# Substitutions in a minibinder against a Vibrio DUF4157 protein

The target was a DUF4157 domain-containing protein from Vibrio, possibly a single domain of it.

Target sequence: MPLAIEFVYNNEKHALENGTPLLPQYMEIAQRVGIKHPEKVRLLYVDKLPMPKNDSLKFQMERLGLDSPYLAGMTYGYGIYIKHSAKGDKLLLSHELIHVRQAEELGLEASPVSTFCN

Starting minibinder: MSKRLEAFIAFLDAIMKIAKDGKVSNSKDLKKFEKSVEALSKEFKDDPEFQKRLKAIKDLLDSYVKDGSDIDVKILVSLAYDVLDQFLESEP

The site was mostly helical. Binder helix 1 lay against target Val33, Leu91, Leu92, Ser94, His95 and Ile98, while helix 4 met Ile29, Arg32 and the stretch from Asp89 to Ser94. All structures and binding outcomes here were computed, not measured. Each variant was compared with the baseline, the best design up to that point.

## Y81Q

Y81Q was predicted to bind far more strongly than the starting design. Binder Tyr81 had hydrogen-bonded to target Asp89 and rested against Lys90 and Leu91. Glutamine instead hydrogen-bonded to the Leu91 backbone, suggesting that the ring had been too bulky here. This variant became the baseline.

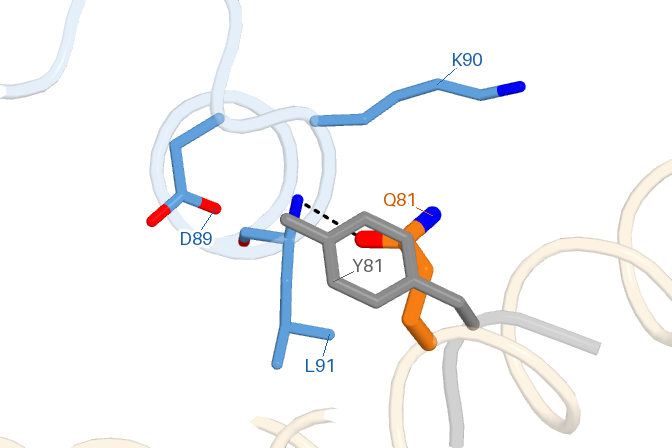
Y81Q near target Asp89, Lys90 and Leu91, with the old side chain gray, the new one orange and target residues blue. Dashes in these pictures mark polar contacts in a single prediction; the text goes by what most predictions agree on, which may be fewer bonds.

## D13G and V77R

With D13G and V77R introduced, predicted binding improved. Glycine gave up binder Asp13's hydrogen bond to target His95. Where Val77 had only grazed target Leu91, arginine lay against it and formed a salt bridge with Asp89. That charge pair plausibly helped, although the substitutions were not separated. Both were carried forward.

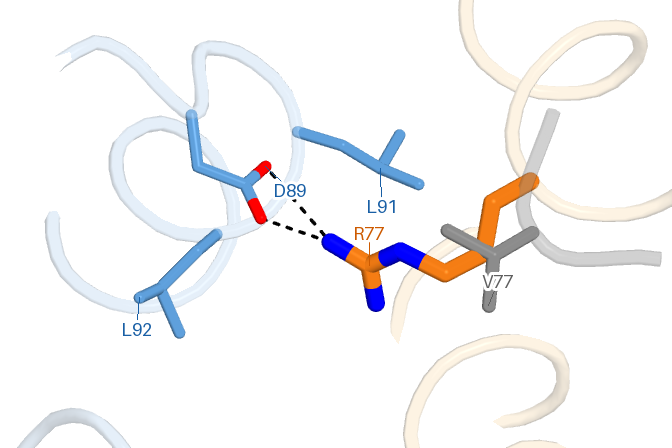
V77R near target Asp89, Leu91 and Leu92.

## M16T and P92A

The effect of M16T and P92A was to weaken predicted binding greatly. Binder Met16 had reached target Leu91, Leu92 and His95, but the shorter, polar threonine reached only His95. Alanine loosened binder Pro92's contact with target Arg32, and contacts from binder Leu5, Leu12 and Ser90 also disappeared. Neither substitution was kept.

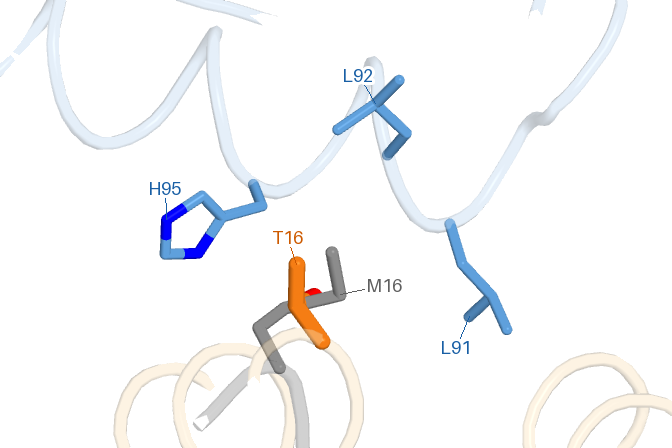
M16T near target Leu91, Leu92 and His95.

## M16T and E91M

The binder bearing M16T and E91M was predicted to bind far worse than the baseline. It could not be placed reliably on the target, so its contacts were unknown. Binder Glu91 had only brushed target Arg32, making the recurring M16T the likelier cause. The baseline stood.

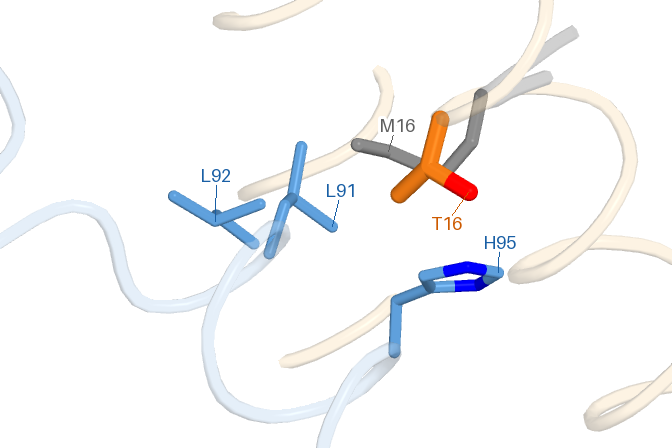
M16T with target Leu91, Leu92 and His95.

## K17M and D21Q

Against the baseline, K17M with D21Q was about equivalent in predicted binding. Neither lysine nor methionine at binder position 17 engaged the target consistently. Asp21 had skimmed target Ser68 and Tyr70, and glutamine skimmed only Tyr70. Binder Lys20 gained a backbone hydrogen bond to Ser68, without evident benefit. The pair was not retained.

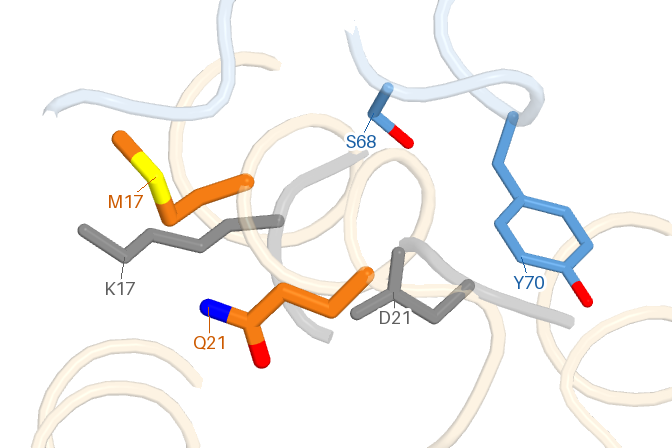
D21Q and K17M with target Ser68 and Tyr70.

## M16L and K20A

When M16L and K20A were introduced, modeled binding strengthened. Leucine preserved methionine's contacts with target Leu91, Leu92 and His95 using a less flexible side chain. Alanine settled against target Tyr70, whereas lysine had found no lasting partner. Binder Met1 also gained contacts with target Ile98, Gln102 and Glu105, though Leu12 and Pro92 lost some of theirs. Either substitution could have driven the gain, and both entered the baseline.

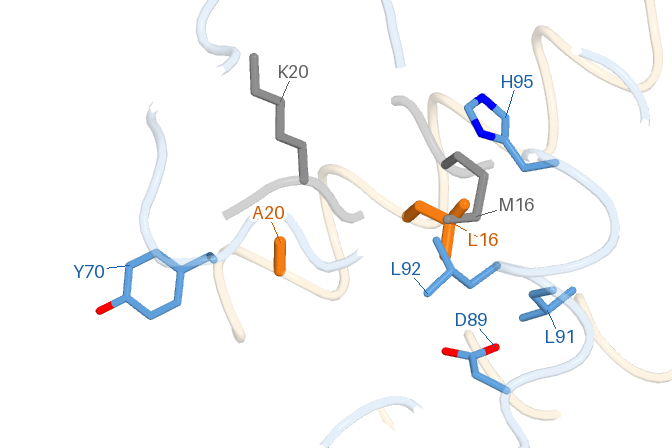
M16L and K20A near target Tyr70, Leu91, Leu92 and His95.

## L16T and A80G

Together, L16T and A80G sharply reduced predicted binding. Threonine hydrogen-bonded to target His95 but no longer reached Leu91 or Leu92. Glycine removed the methyl group that binder Ala80 had set against Leu91, and may also have loosened helix 4. Binder Met1 lost its recently gained contacts, while Leu12 recovered its own. The pair was discarded.

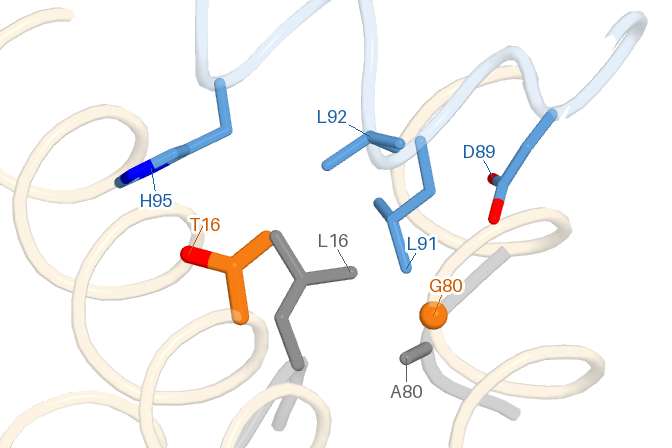
L16T and A80G near target Leu91, Leu92 and His95.

## M1A and Q81R

The binder carrying M1A and Q81R was expected to bind much more weakly than the baseline. Binder Met1 had lain against target Ile98, Arg101 and Gln102, with a backbone hydrogen bond to Glu105. Alanine kept only a faint contact with Arg101, and binder Leu5 and Ile9 lost contacts too, despite a new salt bridge from Glu6 to Arg101.

Binder Gln81 by now only grazed target Lys90 and Leu91, and arginine just brushed Leu91. Lost packing along helix 1 was a plausible cause, but a large cation near Lys90 could also have contributed. Neither change was kept.

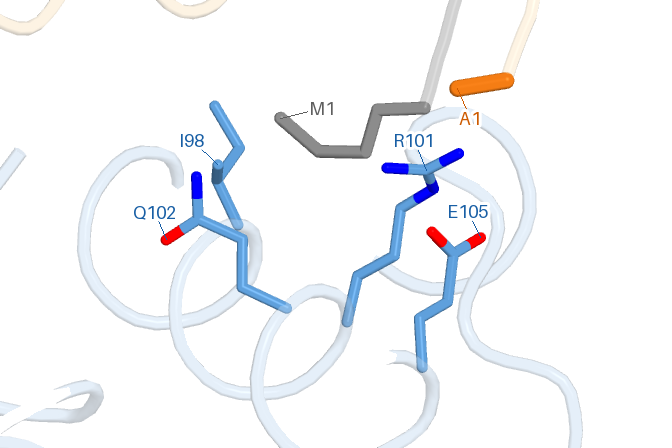
M1A near target Ile98, Arg101, Gln102 and Glu105.

## L16I and Q81D

Compared with the baseline, L16I with Q81D gave similar predicted binding. Isoleucine retained target Leu92 and His95 but lost Leu91, which the new aspartate contacted more fully than glutamine had. A branched hydrophobic residue therefore seemed acceptable at binder position 16, at least in this pairing. The baseline stayed.

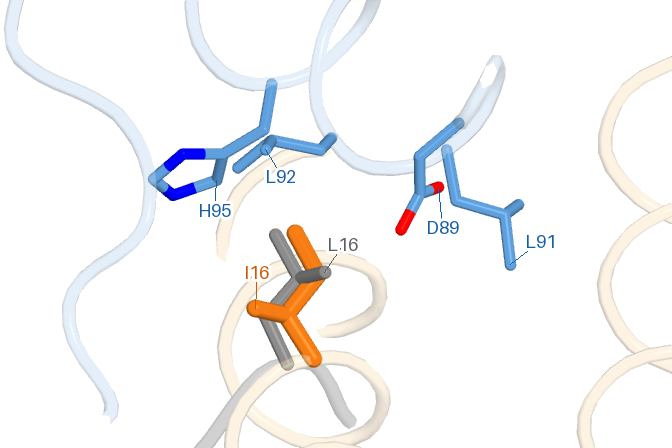
L16I near target Leu91, Leu92 and His95.

## P92A

With P92A alone, predicted binding stayed about the same. Alanine sat against target Arg32, which proline now scarcely reached. Binder Leu88 gained a backbone hydrogen bond to Arg32, while Phe87 lost its packing there. Although the baseline had since changed, this pointed to M16T as the problem in their earlier pairing. P92A was not adopted.

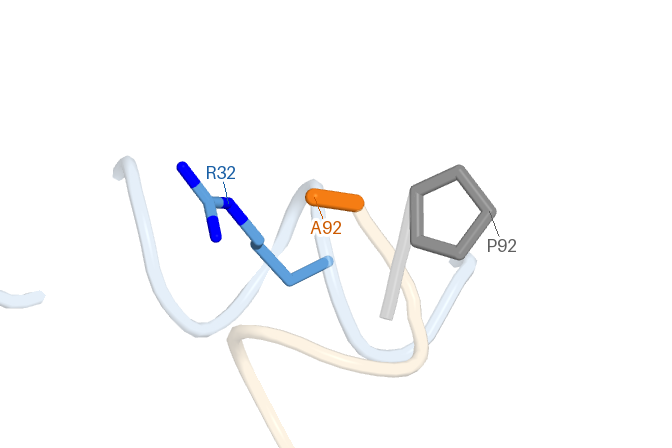
P92A near target Arg32.

## F8M and P92V

F8M and P92V left predicted binding essentially as it was. Methionine met target Ile98 more closely than phenylalanine had, and valine rested on target Val33. Binder Gln81 and Leu88 also gained contacts, but Ile9 lost target His95 and Phe87 lost Arg32. The gains and losses apparently balanced, and the baseline remained.

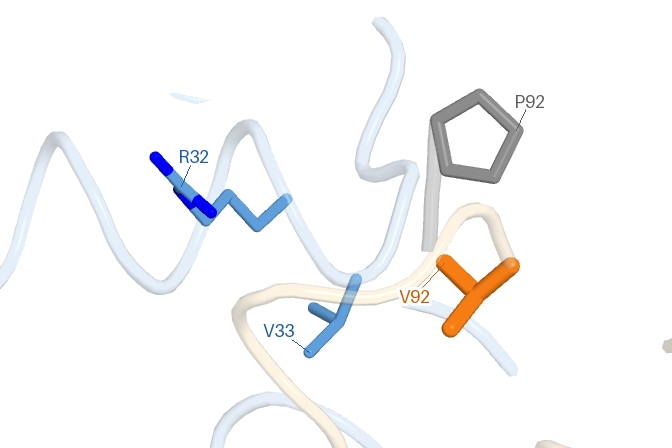
P92V near target Arg32 and Val33, with the old binder superimposed on the new pose.

## L16T

The binder bearing only L16T was predicted to hold the target far less well than the baseline. Threonine again hydrogen-bonded to target His95 while abandoning Leu91 and Leu92, and binder Met1 again lost Ile98, Gln102 and Glu105. This isolated threonine as sufficient for a large loss, probably because its hydrogen bond could not replace hydrophobic coverage of the leucines. Leu16 stayed.

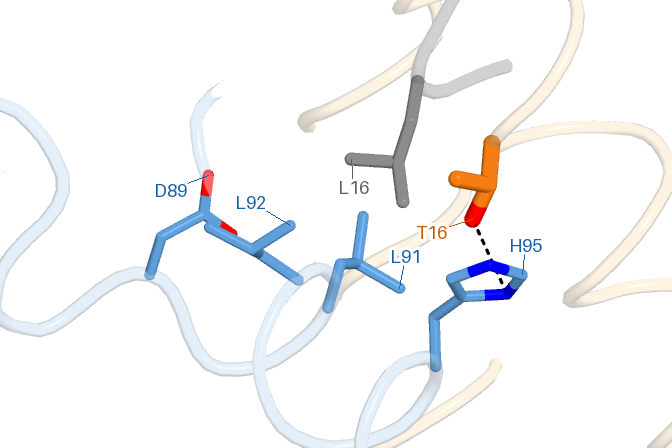
L16T near target Leu91, Leu92 and His95.

## R77Q and E91L

Relative to the baseline, R77Q with E91L was weaker in predicted binding. Neutral glutamine lay against target Leu91 but forfeited the salt bridge to Asp89. At binder position 91, leucine traded a backbone hydrogen bond to target Arg32 for packing against Arg32 and Val33. The Arg32 hydrogen bond from binder Phe87 gave way to one from Leu88. The result fit a useful role for Arg77 without isolating it, and both changes were dropped.

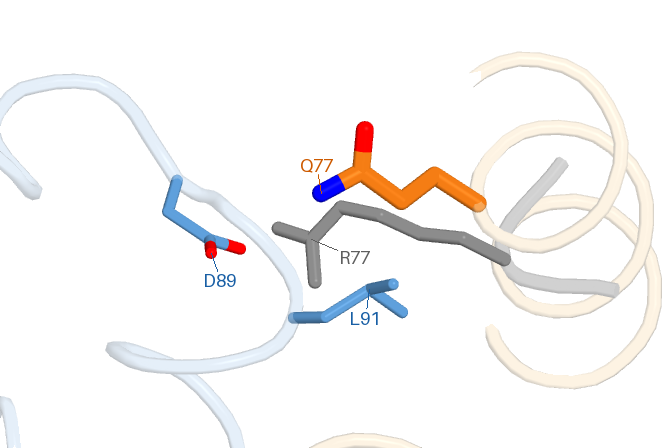
R77Q near target Asp89 and Leu91.

## G13V and Q81F

Once G13V and Q81F were introduced, predicted binding fell steeply. No dependable bound arrangement emerged, so contacts could not explain the loss. Valine added bulk where glycine had sat beside target His95, and phenylalanine restored a ring near Lys90 and Leu91. Crowding at either place was possible. The baseline was unchanged.

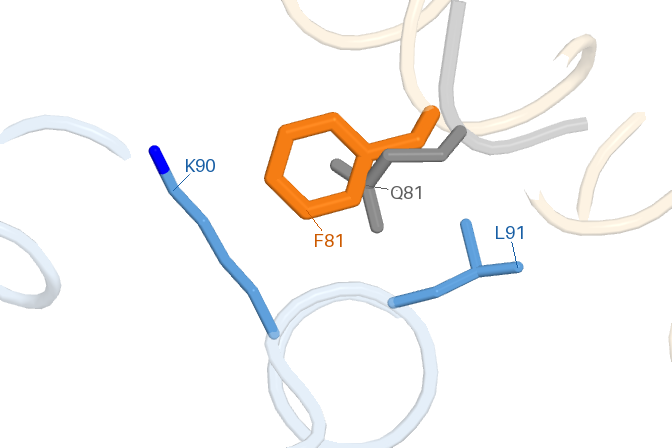
Q81F with target Lys90 and Leu91.

## F8Y and L88T

What F8Y and L88T did to predicted binding was weaken it severely. This binder's placement was also uncertain. Binder Leu88 had covered target Ile29 and Arg32, a job poorly suited to small, polar threonine. Phe8 had only brushed target Ile98, but an added hydroxyl might have disturbed the binder's own packing. Neither was carried forward.

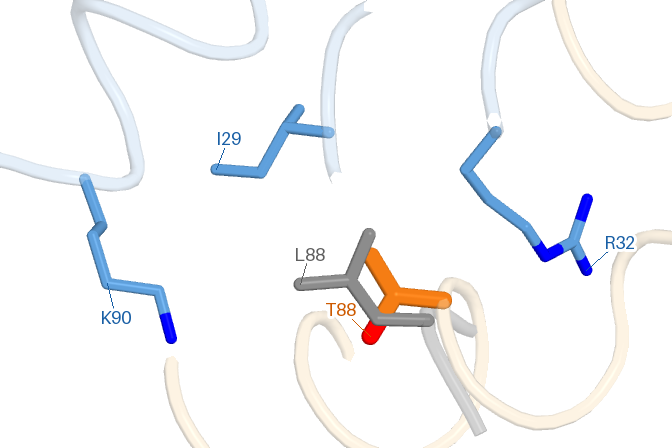
L88T near target Ile29, Arg32 and Lys90, with the variant superimposed on the earlier design's pose.

## Q81G and S90T

The binder with Q81G and S90T was predicted to bind about as well as the baseline. Glycine remained marginally in touch with target Leu91, and threonine, like serine, only skimmed Arg32. Tolerance of glycine suggested that Y81Q had helped mainly by removing bulk, rather than by adding a hydrogen bond. The baseline was retained.

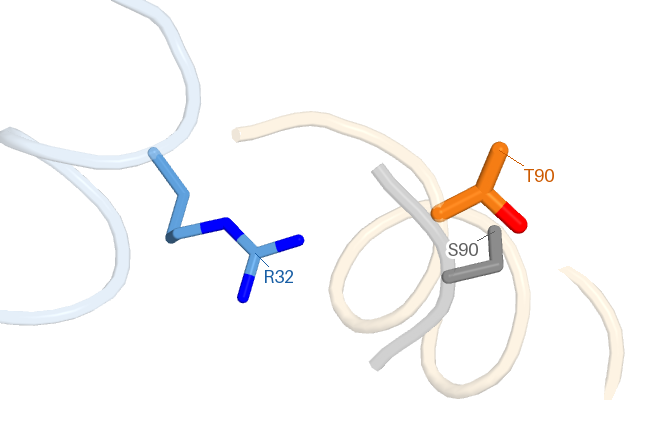
S90T near target Arg32.

## The resulting design

The best design combined Y81Q, D13G, V77R, M16L and K20A. It had a confidently modeled interface and was predicted to bind far better than the start.

Final sequence: MSKRLEAFIAFLGAILKIAADGKVSNSKDLKKFEKSVEALSKEFKDDPEFQKRLKAIKDLLDSYVKDGSDIDVKILRSLAQDVLDQFLESEP

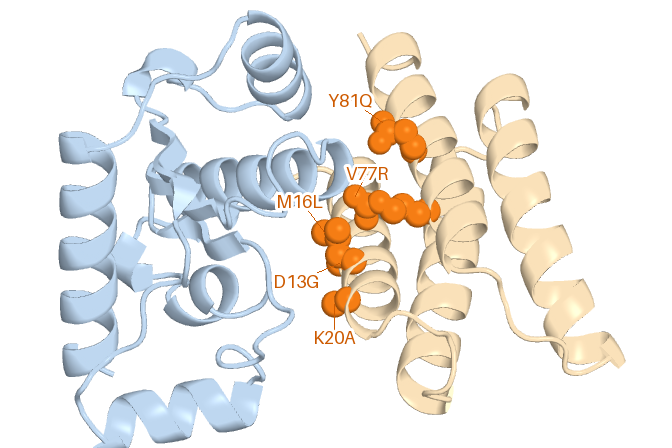
The final complex, with the target pale blue, the binder pale orange and side chains differing from the start as orange spheres.

## What this target wants from a binder

The predictions favored a hydrophobic face on binder helix 1, with Met1, Leu5, Ile9 and Leu12 following the target from Gln102 to Ser94. Binder position 16 needed a sizable nonpolar side chain against target Leu92 and His95. Leucine, methionine and isoleucine served, whereas every threonine variant fared far worse. Small residues at binder positions 13 and 20 accompanied gains, though neither was tested alone.

On helix 4, the favored design paired binder Arg77 with target Asp89 and binder Asp85 with target Lys90. Binder Ala80 and Leu84 covered target Leu91, while Phe87 and Leu88 met the Ile29 and Arg32 patch. Binder position 81 accepted glutamine, aspartate or glycine, and large side chains there, especially rings, appeared best avoided. Shortening Met1 or Leu88 also looked risky, on evidence from paired substitutions, while changes at binder positions 17, 21, 90 and 92 offered no predicted gain.